# Reading a nanobody interface on phosphoenolpyruvate--glycerone phosphotransferase

The surface this nanobody covers on its target, phosphoenolpyruvate--glycerone phosphotransferase, combines a short stretch of strand with neighbouring helices, loops and the start of the chain. Charged and nonpolar side chains lie close together across it.

Target sequence: MKKSILLVSHSKEITDGLKVMIEQMANSDVVSIYSLGGTSDGELGSDPMKLIDAVNEAEDSDVYLVFADLGSAVMSSELAFDMLEENQQARYKLVDAPLVEGAFAAAITAGVTDDINQIITEAKNAGKKGWE

Starting nanobody: QVQLVETGGGLVQPGGSLRLSCTASGFTIDEAFMNWVRQAPGKGLEWLSSIYAQSDYKTYADSVKGRFTISRDNAKNTLYLQMNSLQPDDTAVYFCARDKPGTDFGLYDYWGQGTQVTVSS

The predicted pose of the binder on its target:
């Protein structure tokens, strides 16, 4: 089963750096990481068309797991959802977990299981452990 | 427009088997994450099993793993639950439910009316 992790932020640099970190620490042939921060020109902001383009490039993915850092990035992710085709919408899952901790845990877990509910649960749990 | 109809419930003795059916209309059943959920008398909803959109990947709750099997027939647009080794605590109304698109998990946008399964000697 192929899984795509979509990283959404107002900053291209944030999602680029997170993608590099995830791919170095948790590579897998069945997990693809998409850096979708910033506008199409790489400026601060978010652009739902970047998410749509990523979904269209990853047509063979069985699921799209979306992580966003801020409320407006969440809104862009929801707008992209509304613009997708119905069969794409069914596989598009906006995950209520922190961008950095959640996406990293999801990528590790997605490399070892096809259970989407387990992947999402581990992503949410990563946000709860805190810094001690 | 979207409709789900469960059939195949009934009265069965402990250790018996039943096969539930859920016929979908208004969408292609293969294009959605589909679920079986039950509600025992006086209890909340319990998720039992899922079959993934465009995939044969299946998941089961620990309480039914090894006894229940989810499947679908895309030509008939129908979801199935084969239930074996039924016990009295399997008595419930059984629903098929479509996963709500765009959300992570545990939310369903369409449900059937449910079919009653009663396991009694």
């Amino acid at each position: 089963m192929k899984k795509s992790i979509l990283l959404v932020s107002h900053s291209k640099e944030i999602t680029d750096g997170l993608k590099v970190m995830i791919e170095q620490m948790a590579n897998s042939d069945v997990v693809s990481i998409y850096s979708l921060g910033g506008t199409s020109d790489g400026e601060l902001g978010s652009d739902p068309m970047k998410l749509i383009d990523a979904v269209n490039e990853a047509e063979d993915s069985d699921v799209y797991l979306v992580f966003a850092d801020l409320g407006s990035a969440v809104m862009s992710s929801e707008l992209a959802f509304d613009m997708l085709e119905e069969n794409q919408q069914a596989r598009y899952k906006l995950v209520d977990a922190p961008l950095v901790e959640g996406a990293f845990a999801a990528a590790i877990t997605a490399g070892v299981t096809d259970d989407i509910n387990q992947i999402i649960t581990e992503a949410k749990n990563a946000g709860k452990k805190g810094w001690e | 427009q979207v409709q789900l109809v469960e059939t195949g419930g009934g009265l069965v003795q402990p250790g018996g088997s039943l096969r539930l059916s859920c016929t979908a209309s208004g969408f292609t059943i293969d294009e959605a994450f589909m679920n079986w959920v039950r509600q025992a008398p006086g209890k909340g909803l319990e998720w039992l099993s899922s079959i993934y959109a465009q995939s044969d990947y299946k998941t089961y709750a620990d309480s039914v793993k090894g006894r229940f099997t989810i499947s679908r027939d895309n030509a008939k647009n129908t979801l199935y639950l084969q239930m074996n080794s039924l016990q009295p605590d399997d008595t419930a109304v059984y629903f098929c439910a479509r996963d709500k698109p765009g959300t992570d998990f545990g939310l369903y946008d369409y449900w059937g009316q449910g079919t009653q399964v009663t396991v009694s000697s």

All structures and binding changes described here are computed predictions, not experimental observations. Residues are numbered sequentially along each chain, not by an antibody scheme. Every swap is in the binder, and each step is compared with the baseline, the best design so far.

## Step 1: D104I

Problem: In CDR3, binder D104 forms a salt bridge with target K124, hydrogen-bonds to the backbone of target D96 and rests against target I120. How does isoleucine fare here?

Solution: The swap is predicted to be strongly deleterious, and the baseline stays. No reliable binding pose emerges. Isoleucine can form neither the salt bridge nor the hydrogen bond, which probably outweighs any nonpolar contact it offers.

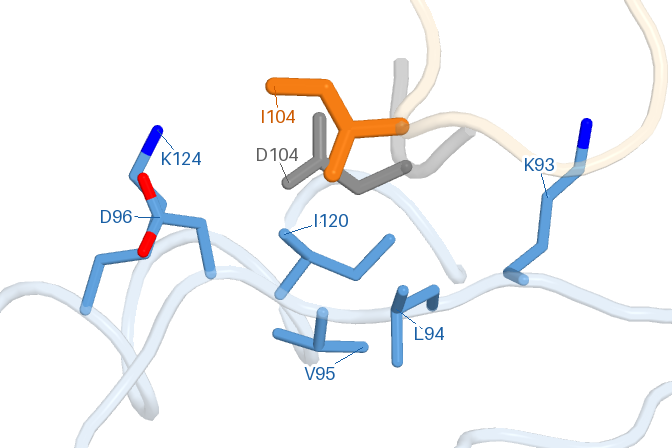
D104I, with the old side chain gray, the new one orange, and target residues including D96, I120 and K124 blue. Only one of the repeated predictions is pictured each time, with dashes for its possible hydrogen bonds; some don't hold up in repeat predictions, and the text doesn't count them.

## Step 2: T103L

Problem: Binder T103, also in CDR3, only grazes target strand residues Y92, K93 and L94. What does leucine do in its place?

Solution: The modelled interaction gets much weaker, so threonine stays. The variant cannot be placed with confidence. A larger side chain with no hydroxyl may keep the loop from lying close along the strand.

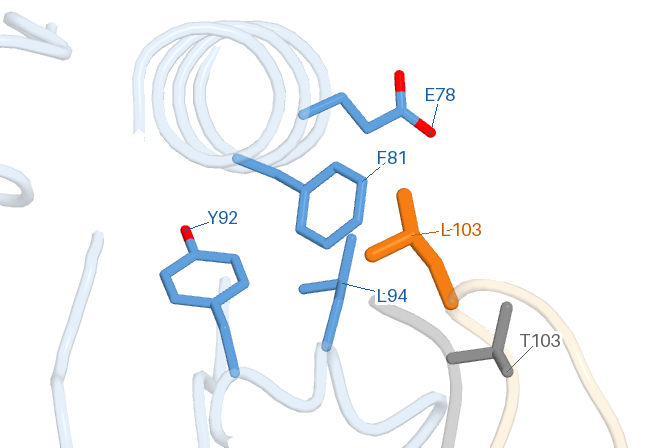
T103L with target E78, F81, Y92 and L94.

## Step 3: Y52M/S55K

Problem: In CDR2, binder Y52 lies against target M1 and I116 and hydrogen-bonds to the I116 backbone. Binder S55 brushes target M1 and D62. What follows from swapping both?

Solution: This is a far poorer predicted binder, and neither swap is kept. Its pose is uncertain. Methionine gives up the ring and hydroxyl, while lysine adds length and charge, so either could be responsible.

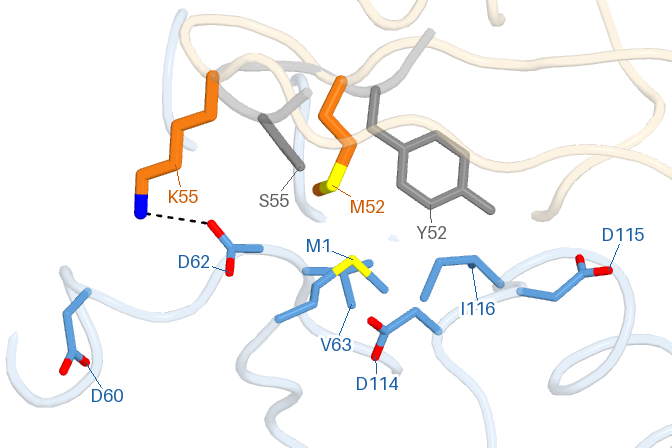
Y52M/S55K with target residues including M1, D62 and I116.

## Step 4: Y52F

Problem: Phenylalanine keeps the ring that binder Y52 sets against target M1 and I116, and omits the hydroxyl that bonds to the I116 backbone. How does the design respond?

Solution: The modelled interface deteriorates sharply, and tyrosine remains. There is no dependable pose to inspect. Since only the hydroxyl is removed, its hydrogen bond is probably an important anchor for CDR2.

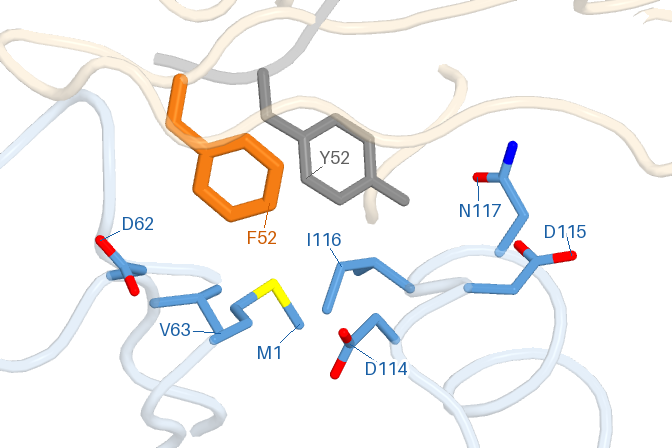
Y52F with target residues including M1, D115 and I116.

## Step 5: Y52R

Problem: Binder Y52 meets target M1 and I116 near the acidic target residues D62, D114 and D115. What happens with arginine there?

Solution: It underperforms badly in silico and is dropped. No clear binding mode is found. Nearby acids apparently do not make a flexible, positive side chain a substitute for a rigid ring tipped with a hydroxyl.

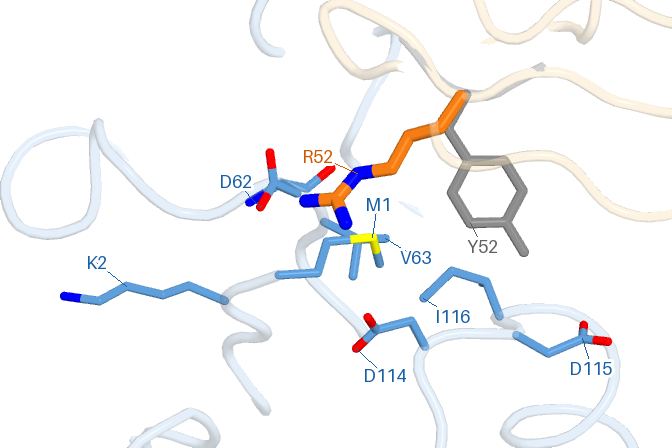
Y52R laid onto the baseline pose, with target residues including M1, D62, D114 and I116.

## Step 6: F33A

Problem: In CDR1, binder F33 leans on target R91 and K93. What is the effect of trimming it to alanine?

Solution: Predicted binding is much weaker, leaving the baseline unchanged. The variant has no trustworthy pose. Arginine and lysine have long hydrocarbon stems that a ring can cover, and a methyl group is probably too short to reach them.

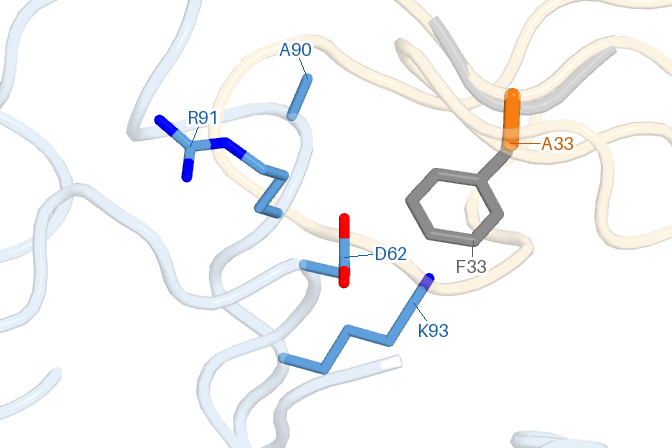
F33A superimposed on the baseline pose, with target D62, A90, R91 and K93.

## Step 7: T59H

Problem: Binder T59, in CDR2, makes only marginal contact with target D115. How does histidine compare?

Solution: The swap is predicted to be deleterious and is not carried forward. The binder's placement becomes uncertain. Threonine's faint contact does not explain the loss.

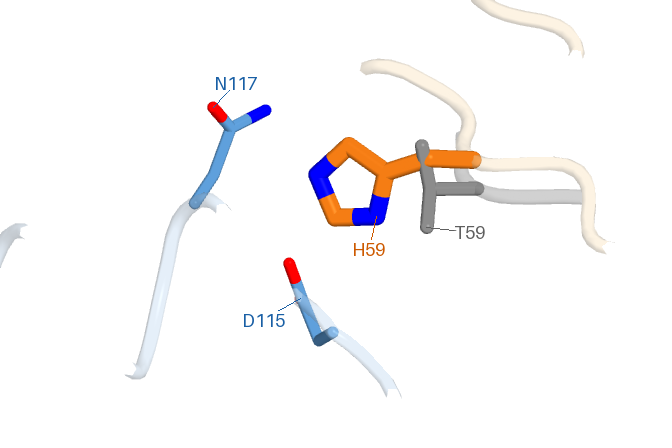
T59H with target D115 and N117.

## Step 8: D104R/F105Y

Problem: Binder D104 pairs with target K124 and also contacts target D96 and I120. Its neighbour F105 sits against target N117 and I120. What comes of reversing the charge at 104 and adding a hydroxyl at 105?

Solution: Together they make a much poorer predicted binder, and both are discarded. The complex has no well-defined arrangement. Repulsion between the new arginine and target K124 is plausible, although the tyrosine's effect cannot be separated out.

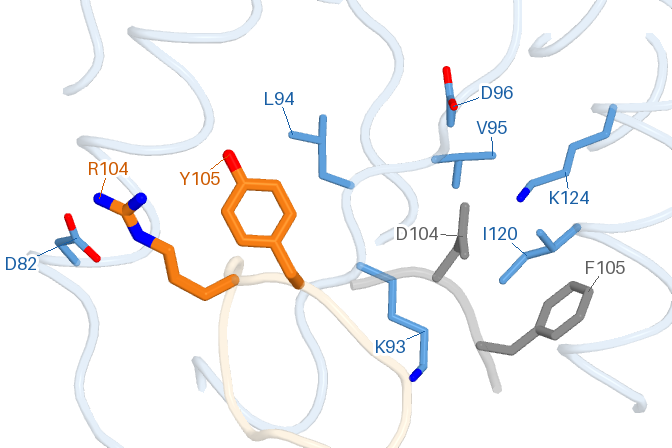
D104R/F105Y laid onto the baseline pose, with target residues including D96, I120 and K124.

## Step 9: P101Y

Problem: Binder P101, in CDR3, nestles against target helix residues F81 and Q89. How does tyrosine perform at this spot?

Solution: The modelled interface deteriorates greatly, so proline stays. No convincing pose is obtained. Tyrosine may be too large for the space, and it also lacks proline's restraint on the backbone.

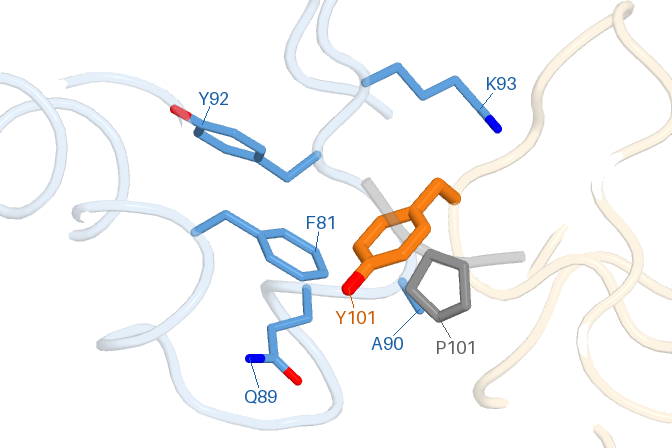
P101Y overlaid on the baseline pose, with target residues including F81, Q89 and Y92.

## Step 10: P101A

Problem: Alanine offers a small nonpolar side chain where binder P101 meets target F81 and Q89. What is the outcome?

Solution: This swap is also predicted to be highly deleterious and is set aside. The pose is again unreliable. With both a large and a small replacement losing, crowding alone is an unlikely explanation. Proline's ring probably shapes CDR3 as well as fitting the surface.

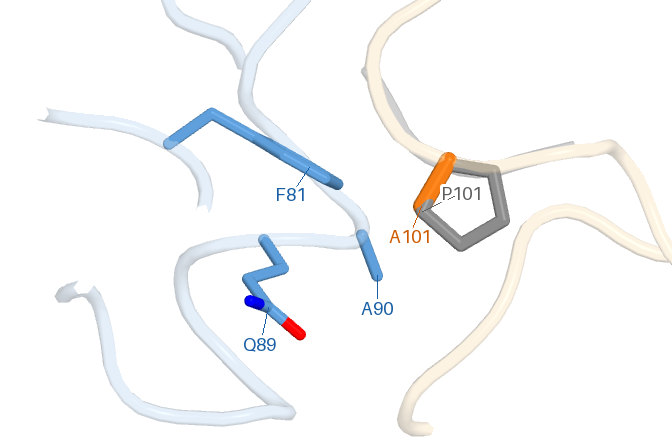
P101A with target F81, Q89 and A90.

## Step 11: A32Y

Problem: Binder A32, in CDR1, scarcely reaches target A90. What happens when it becomes tyrosine?

Solution: The modelled interaction gets much stronger, and A32Y enters the baseline. The tyrosine lies against target A90 and hydrogen-bonds to target E86. Elsewhere, binder Q54 gains a hydrogen bond to target D62, while binder D104 loses its packing against target I120. The gain likely comes from a ring that fills unused space and carries a hydrogen-bond donor to the acid.

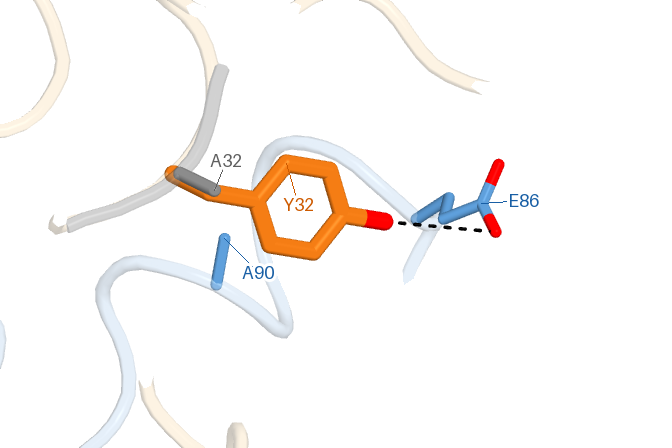
A32Y with target E86 and A90.

## Step 12: Y57K/D104G

Problem: In CDR2, binder Y57 covers target M1, D114 and D115, while binder D104 retains its salt bridge to target K124. How do lysine and glycine do in their places?

Solution: The pair underperforms by a wide margin in silico, and the baseline holds. The binding geometry is unresolved. Glycine removes the salt bridge and lysine removes a flat packing surface, but their shares of the loss are unknown.

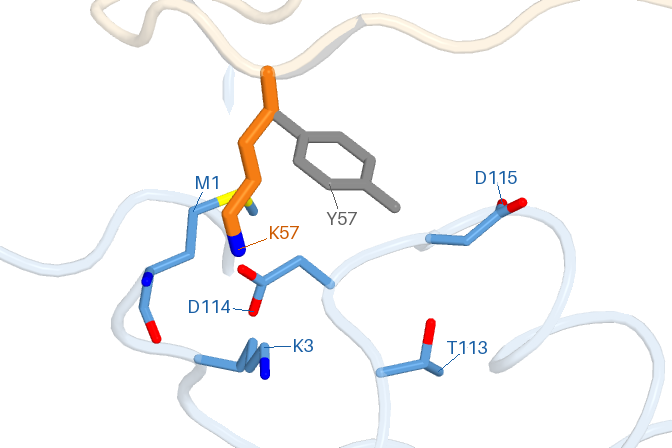
Y57K laid onto the baseline pose, with target residues including M1, D114 and D115.

## Step 13: E31D

Problem: Binder E31, in CDR1, rests on target N87. What does shortening it to aspartate do?

Solution: The swap is predicted to be neutral and is not adopted. Aspartate still touches target N87, though binder Q54 loses its hydrogen bond to target D62. With the charge unchanged, side-chain length seems to matter little here.

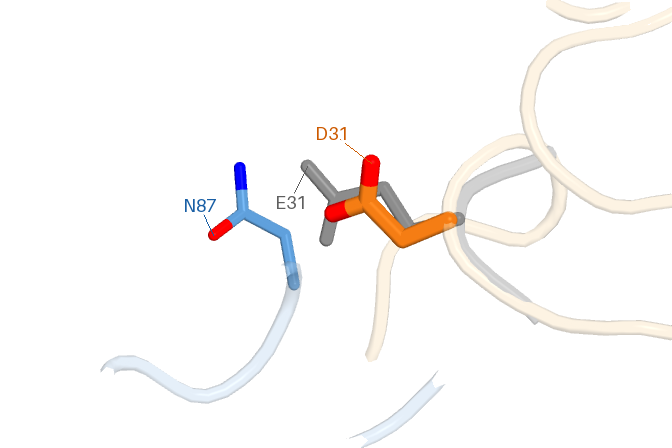
E31D with target N87.

## Step 14: F33Y

Problem: In the current baseline, binder F33 lies along target K93. How does adding a hydroxyl to its ring affect the design?

Solution: The modelled interaction is about as strong as before, so phenylalanine stays. Tyrosine contacts target K93 and I116 and hydrogen-bonds to the backbone of target D62. The ring appears to be what counts, and the new bond may only repay the cost of taking the hydroxyl out of water.

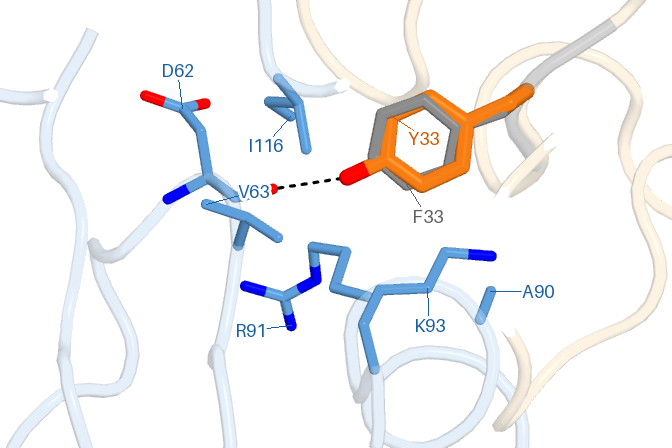
F33Y with target residues including D62, K93 and I116.

## Step 15: D99H/P101W

Problem: In CDR3, binder D99 forms a salt bridge with target K93, and binder P101 fits against target F81, Q89 and A90. What results from histidine and tryptophan at these positions?

Solution: The variant is a far poorer predicted binder and is not kept. It settles into no credible pose. Losing proline could suffice, as steps 9 and 10 suggest, so the cost of removing the salt bridge remains open.

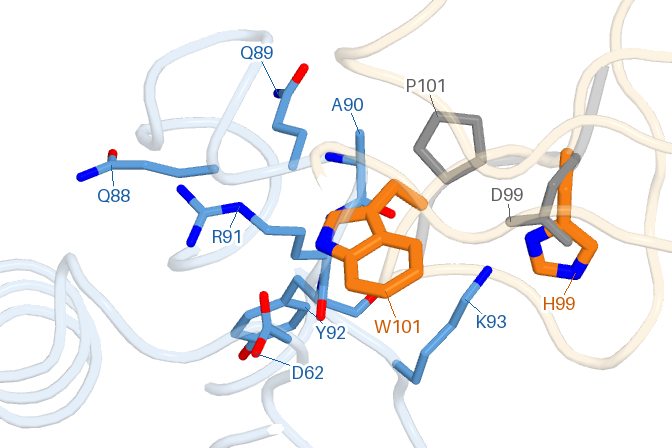
D99H/P101W superimposed on the baseline pose, with target residues including Q89, A90 and K93.

## Step 16: Q54K/T103S

Problem: In CDR2, binder Q54 hydrogen-bonds to target D62 and R91 and also leans on R91. Binder T103 has a backbone hydrogen bond with target K93. How does the design fare with both swapped?

Solution: The modelled interface improves, and both swaps join the baseline. Binder K54 lies against target D60 and R91 without glutamine's hydrogen bonds, and binder S103 keeps the backbone bond. Lysine may suit the acidic target loop containing E59, D60 and D62, while serine, unlike leucine, stays small and polar. Neither swap can be credited alone.

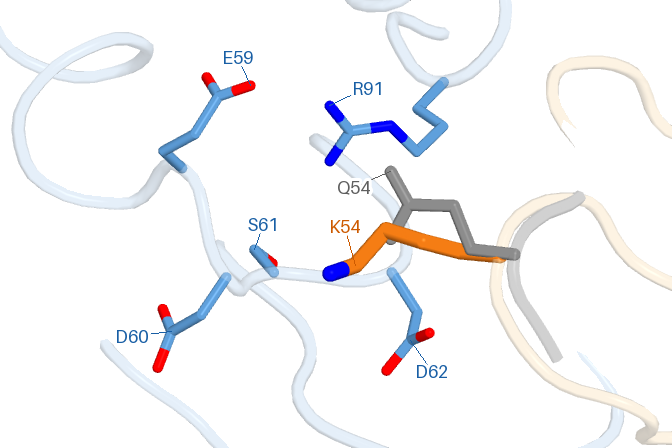
Q54K with target E59, D60, S61, D62 and R91.

## Step 17: Y57R

Problem: Binder Y57 spreads over target M1 and the acidic target pair D114 and D115. What is the effect of arginine here?

Solution: The modelled interaction gets far weaker, and tyrosine is retained. The variant's position is in doubt. This site probably needs the shape of a ring more than an opposite charge, which also fits the lysine variant in step 12.

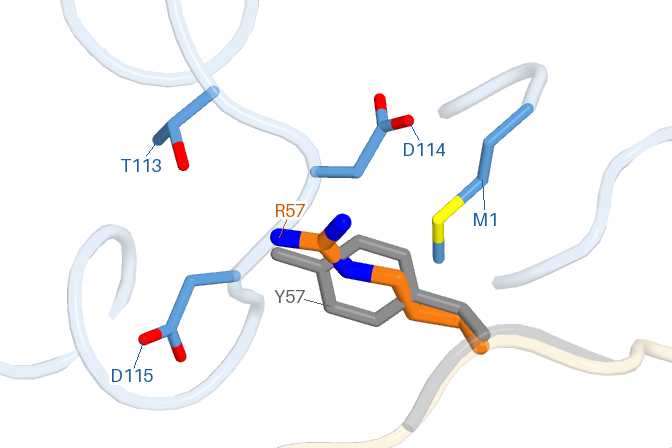
Y57R overlaid on the baseline pose, with target M1, T113, D114 and D115.

## Step 18: E31T

Problem: Binder E31 still sits against target N87. How does the smaller, uncharged threonine compare?

Solution: It outperforms the baseline in silico and is carried forward. Threonine touches the same target residue, so the contacts alone do not explain the gain. Since aspartate makes no appreciable difference, removing a negative charge near target E86 may be what helps.

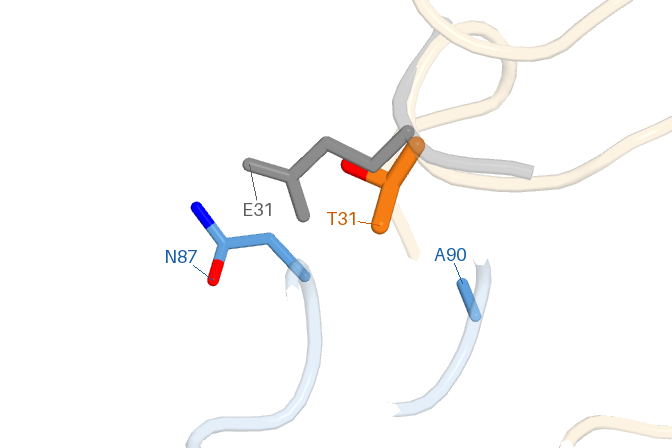
E31T with target N87 and A90.

## The resulting design

The best design in the series carries E31T/A32Y/Q54K/T103S. It is a far better predicted binder than the starting nanobody, and its interface is modelled with confidence.

Final nanobody: QVQLVETGGGLVQPGGSLRLSCTASGFTIDTYFMNWVRQAPGKGLEWLSSIYAKSDYKTYADSVKGRFTISRDNAKNTLYLQMNSLQPDDTAVYFCARDKPGSDFGLYDYWGQGTQVTVSS

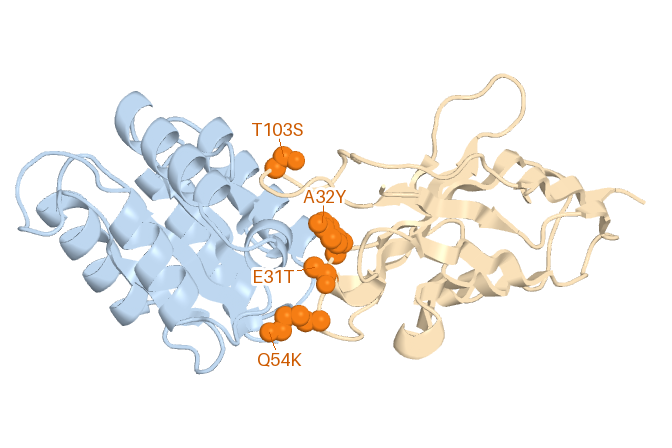
The whole final complex, with the target pale blue, the binder pale orange and the side chains that differ from the start as orange spheres.

## What this target wants from a binder

The predictions favor a CDR3 that lies closely along the target strand, with binder G102 bonding backbone to backbone with target Y92 and L94. Around it they favor proline at binder position 101, a small polar residue at 103, and aspartate at 104 facing target K124. Binder D99 pairs with target K93, and binder F105 covers target K93, I116 and N117, although neither is tested alone.

In CDR1 and CDR2, the predictions favor aromatic side chains. Binder Y32 reaches target E86 and A90, and either phenylalanine or tyrosine at binder position 33 covers target K93. Binder Y52 supplies a hydroxyl to the target I116 backbone, and binder Y57 spans target M1, D114 and D115. Threonine is preferred to an acid at binder position 31, and lysine at 54 is favored in combination with serine at 103.

The binder swaps to avoid, by these predictions, are those that replace P101 or D104, remove the ring at 33 or the hydroxyl at 52, or put leucine at 103 or histidine at 59. Trading binder Y52 or Y57 for a positive side chain is also disfavored, even with target acids close by.